# Side-chain substitutions in a minibinder against a bacterial DUF3224 domain-containing protein

The target, a bacterial DUF3224 domain-containing protein: MTRIATGTFDVQLTPQPATPGHEASQVGRMAISKRFHGDLAGTSLGEMLAHRTEVAGSAGYVAMEHVEATLAGREGSFVLMHTGEMNRGQPTLTVQVVPDSGTGGLTGLSGRLSIDIRDGRHFYELAYELT

The 94-residue starting minibinder: MTKKEAKKFFKKLKKAVKKAKKEGLKISKKQEKQLDKGFDKYIDQYEEQGRPITPKIVVQFVYDSLFNSALQDRTPDYAENVKILKKILKEFEQ

The site spanned a face of the target's strands, including L13, M30, R52 and Y61, and neighboring loops. Binder helix 4 lay across the strands, while helix 3 and the following loop met the target's proline-rich stretch from P15 to E23. All structures and binding changes described here were computed, not measured in experiments.

## Q34Y and R51W

The modelled interaction got far weaker with this pair. In the starting binder, Q34 hydrogen-bonded to the backbone of target L13. Binder R51 bonded to the backbone of target A18, rested on P20 and formed a salt bridge with E23. The variant could not be placed reliably. Tryptophan cannot supply a salt bridge, but either substitution could have contributed.

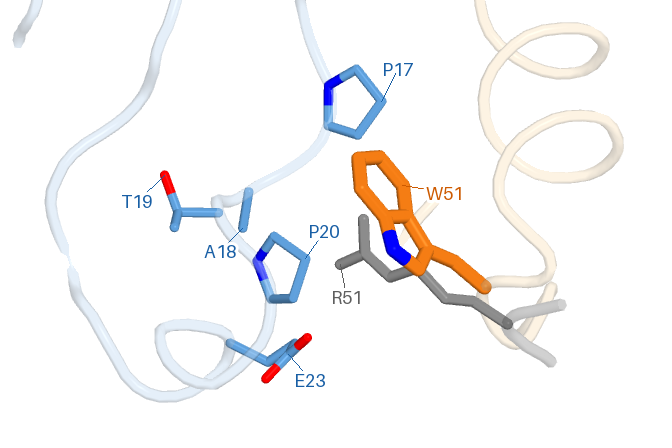
R51W is shown with the old side chain in gray, the new one in orange, and target residues including A18, P20 and E23 in blue. The close-ups each come from a single predicted structure, whose polar contacts are dashed; the text counts only contacts that most of the models share.

## R51L

Predicted affinity was lower than for the start. Leucine only grazed target P17 and A18, giving up arginine's hydrogen bond, salt bridge and packing against P20. This binder loop position apparently needed reach and polar groups that leucine lacks.

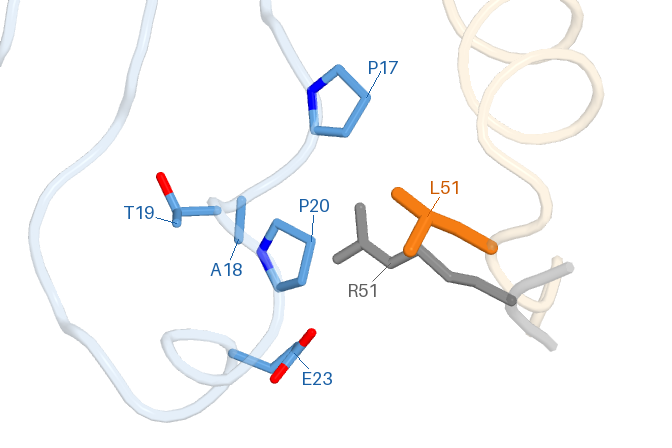
R51L is shown beside the target's P17 to P20 stretch and E23.

## Y42Q and R51G

The calculation strongly disfavored this variant and gave no dependable binding geometry. Binder Y42 had lain against target P15, Q16 and P17, and aromatic rings generally pack well on prolines. That ring and the whole R51 side chain were removed together, so their costs could not be separated.

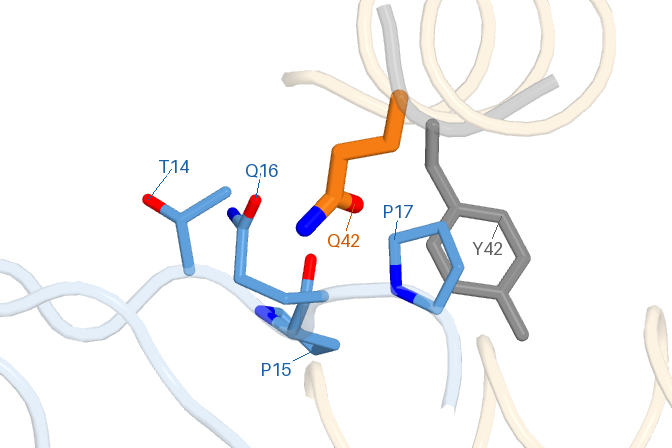
Y42Q is shown near target P15, Q16 and P17, with the variant laid onto the earlier design's pose.

## Q34E

Predicted affinity hardly moved. Binder residue 34, in helix 2, lost its hydrogen bond to the target L13 backbone and merely brushed Q12, which suggested that the bond contributed little.

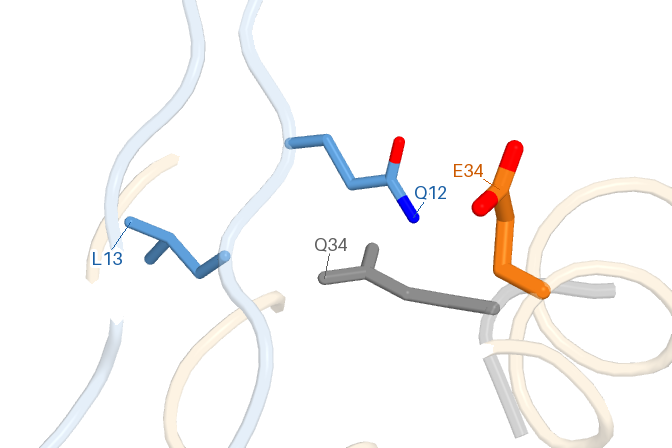
Q34E is shown next to target Q12 and L13.

## Q34N and R51Q

The modelled interface deteriorated. Binder N34 made no lasting contact, while Q51 kept the interactions with target A18 and P20 but met E23 through a hydrogen bond instead of a salt bridge. Since Q34E had shed the L13 bond harmlessly, the missing charge at 51 was the likelier cause.

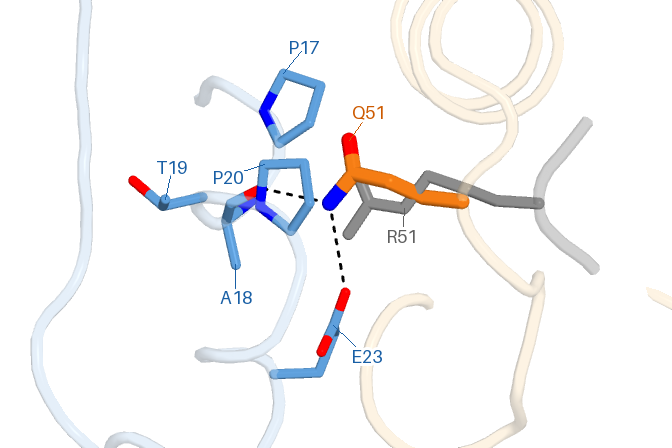
R51Q is shown with target A18, P20 and E23.

## R51L and L71I

Predicted affinity fell far below that of the start, and no reliable pose emerged. Binder L71 had rested against target A59 and Y61. The drop exceeded that of R51L alone, suggesting that isoleucine, which branches closer to the backbone, fitted poorly, at least in this background.

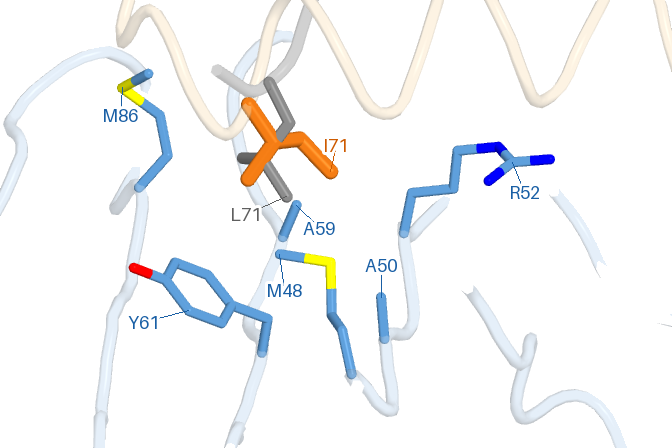
L71I is shown among target residues including A59, Y61 and M86.

## Q72H and I84L

The calculation was indifferent to this pair. Binder Q72 had only skimmed target V11, L13, I117 and H122, whereas histidine settled against L13, M48 and Y61. Binder residue 84 had no steady target contact in either form. The contacts did not explain why the added packing brought no gain.

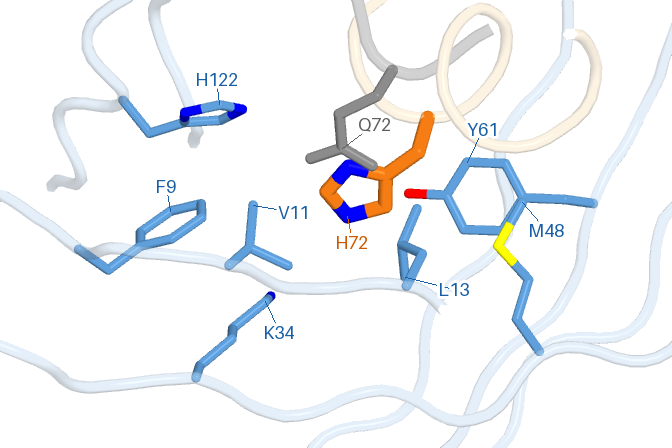
Q72H is shown with target residues including L13, M48 and Y61.

## K37S

The modelled interaction stayed about as strong. Lysine and serine both made only glancing contact with target Q12, so this binder loop position probably had little to lose.

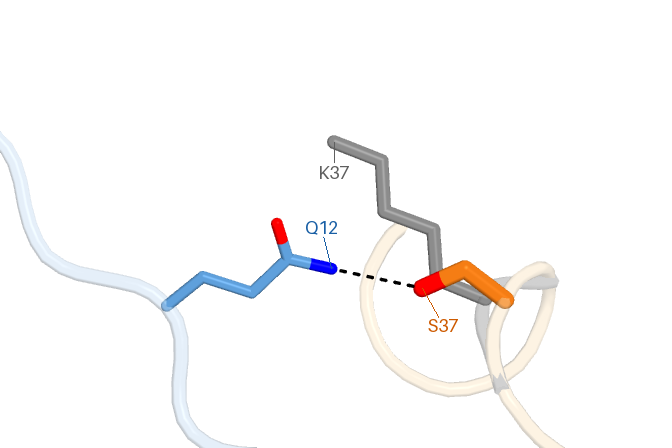
K37S is shown beside target Q12.

## Q34M and Q72L

Predicted affinity was essentially unchanged, leaving the start as the running best. Binder L72 packed against target L13 and Y61 and made a backbone hydrogen bond to H122. Meanwhile, binder M34 lacked the bond to target L13, and binder N68 came off target M30. Gains and losses may have cancelled.

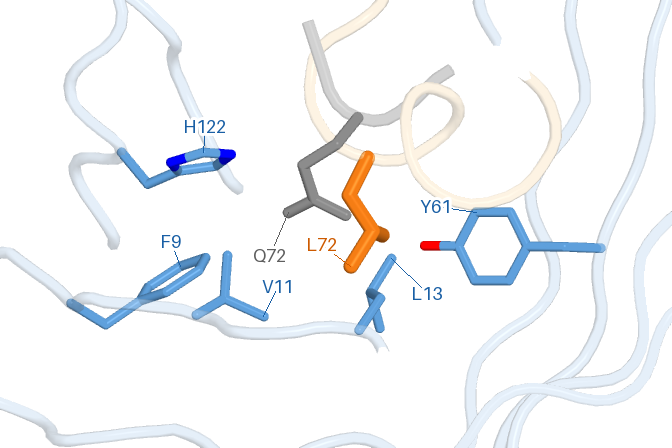
Q72L is shown with target residues including L13, Y61 and H122.

## F67V and L71K

This variant was heavily disfavored by the calculation. Binder F67 had leaned on target R52, and binder L71 on target A59 and Y61, but the new pose was too uncertain to read. Valine is small and a poor helix former, and lysine brings charge to a nonpolar patch, so either could have done harm.

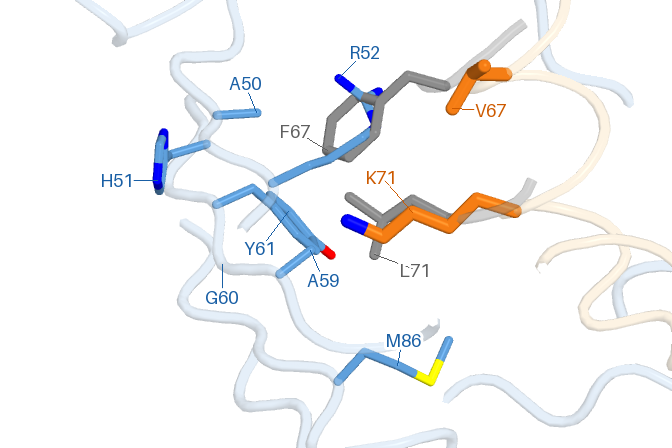
L71K and F67V are shown near target R52, A59 and Y61.

## Q45A and F67L

The modelled interface improved, and both substitutions entered the running best. Binder A45 largely let go of target P17, while binder L67 kept the packing on target R52. New contacts joined binder N68, L71 and D73 to target M48, G60 and I117, respectively. Leucine may have let helix 4 settle closer, although neither substitution was tested alone.

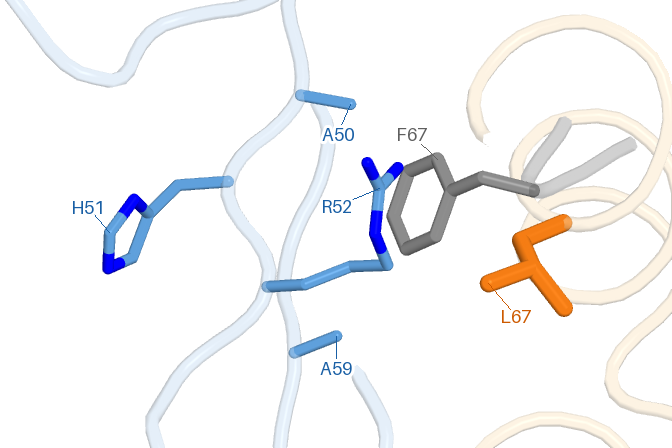
F67L is shown with target A50, H51, R52 and A59.

## Q72E and A79S

Against the new running best, predicted affinity was much lower. Binder Q72 had by now packed against target L13 and Y61, and glutamate lost both contacts, although binder S79 sat more firmly on target A56. Despite some gains elsewhere, binder D64 lost its salt bridge to target R52, and the new contacts with target M48 and G60 disappeared. The cost of burying a carboxylate was a plausible cause, but it was not isolated.

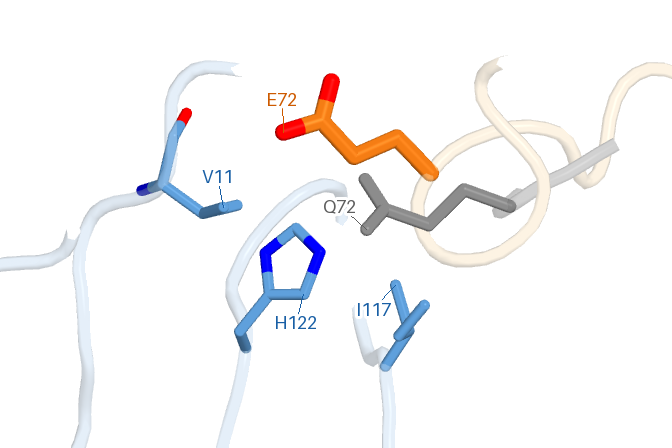
Q72E is shown near target V11, I117 and H122, with the old binder laid onto the new pose.

## T75D

The calculation favored this substitution, and it was carried forward. Threonine and aspartate alike barely reached target M86, so the contacts did not explain the gain. An effect on the binder loop's shape or charge was possible.

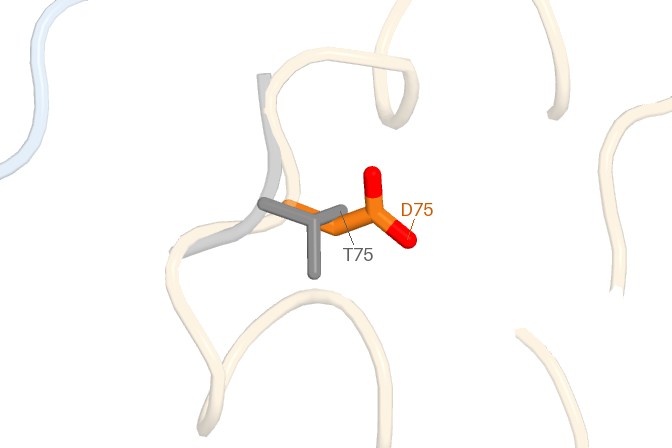
T75D is shown with no target residue close enough to be drawn.

## Y46V and L71F

The modelled interaction became much weaker. Binder V46 still met target P17, but binder F71 kept only target A59 and Y61, losing G60. Some contacts formed elsewhere, while binder R51, N68 and Q72 lost their packing on target P20, M48 and Y61, respectively. The larger ring may have unseated helix 4, though the loss of the Y46 ring could also have mattered.

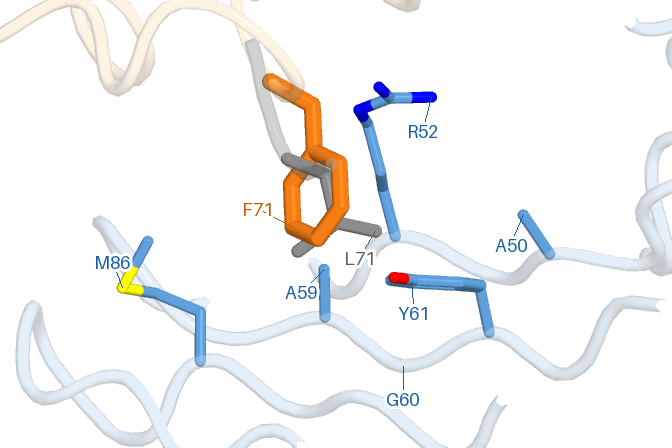
L71F is shown with target residues including A59, G60 and Y61.

## Q49L and L67W

The modelled interface deteriorated sharply, even though both new side chains added contacts. Binder residue 49 went from grazing target P20 to lying against P17, and binder W67 spread beyond target R52 to A50 and A59. However, binder R51, S65 and N68 came away from target P20, P15 and M48, respectively. Extra bulk may have bought local packing at the expense of the overall fit.

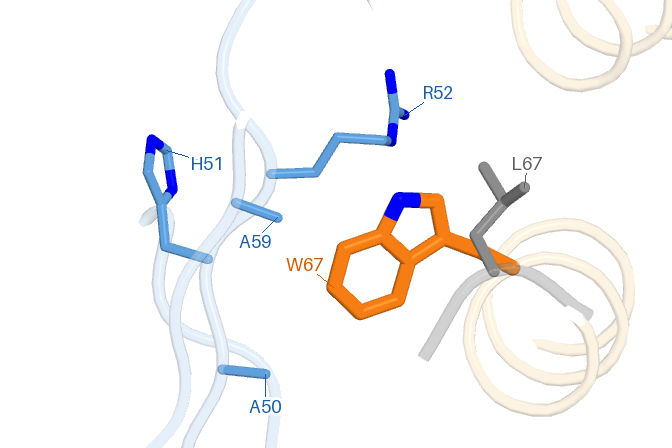
L67W is shown against target A50, H51, R52 and A59.

## Q72Y and R74Q

Predicted affinity rose, and this variant became the running best. Where glutamine had packed on target L13 and Y61, binder Y72 also reached F9, V11, M48 and H82 and hydrogen-bonded to target K34. Binder Q74 kept target P91 but lost arginine's contacts with L93 and the I115 backbone. Tyrosine seemed the likelier contributor, offering a ring to a largely nonpolar pocket and a hydroxyl to a lysine, but it was never tested alone.

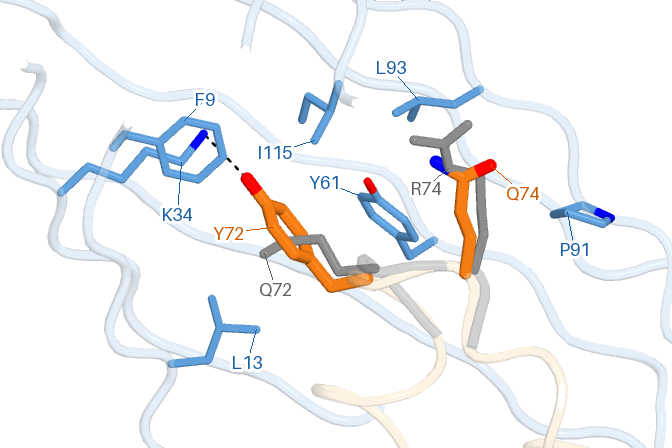
Q72Y and R74Q are shown with target residues including F9, L13, K34, Y61 and P91.

## R51K and D75P

The modelled interaction got weaker, and neither substitution was kept. Binder K51 preserved the bonds to target A18 and E23 but lost the packing on P20, perhaps for lack of arginine's flat guanidinium group. Binder P75, like aspartate, only brushed target M86, and binder Y72 lost target V11. Proline could also have strained the loop, so the cause remained open.

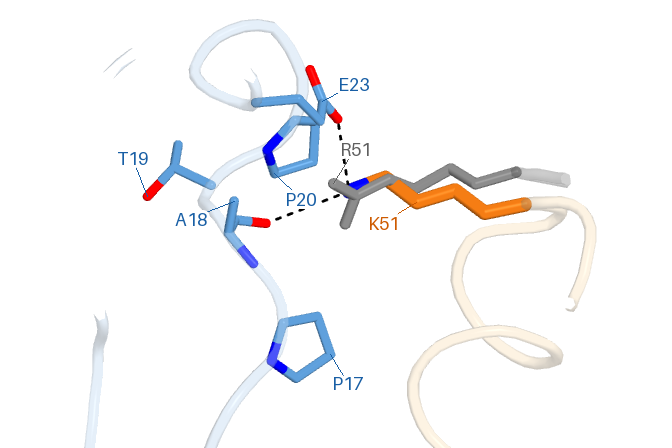
R51K is shown beside target A18, P20 and E23.

## The overall best and what this target wanted

The best design carried Q45A, F67L, Q72Y, R74Q and T75D, with a confidently modelled interface and far higher predicted affinity than the start.

Its sequence: MTKKEAKKFFKKLKKAVKKAKKEGLKISKKQEKQLDKGFDKYIDAYEEQGRPITPKIVVQFVYDSLLNSALYDQDPDYAENVKILKKILKEFEQ

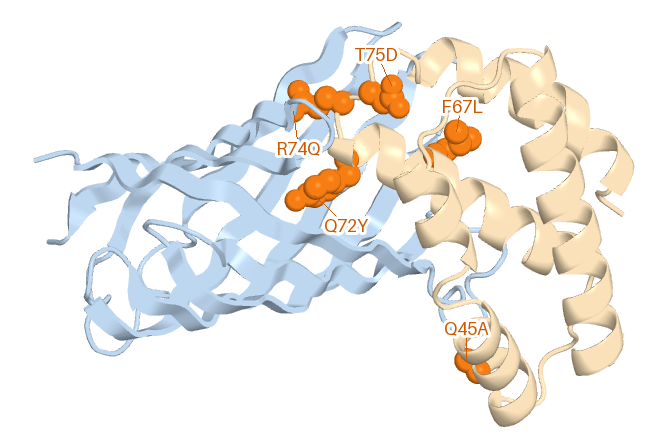
The final complex is shown with the target in pale blue, the binder in pale orange, and side chains that differ from the start as orange spheres.

At the target's proline-rich stretch, the predictions favored arginine at binder position 51, combining a backbone hydrogen bond, proline packing and a salt bridge. Every variant that replaced it fared worse. Binder Y42 and Y46 supplied rings against the target's prolines, although each was changed only in combination.

Across the target's strands, the calculation preferred designs with leucines at binder 67 and 71 and tyrosine at 72, in the pocket around target L13, M48 and Y61. It also favored aspartate at binder 75, without an evident contact, while binder 34 and 37 tolerated some change. On the evidence of paired substitutions, the choices to avoid were valine or tryptophan at 67, isoleucine, lysine or phenylalanine at 71, and glutamate at 72. Extra local contact was not enough to raise predicted affinity, which appeared to depend on how the whole interface fitted.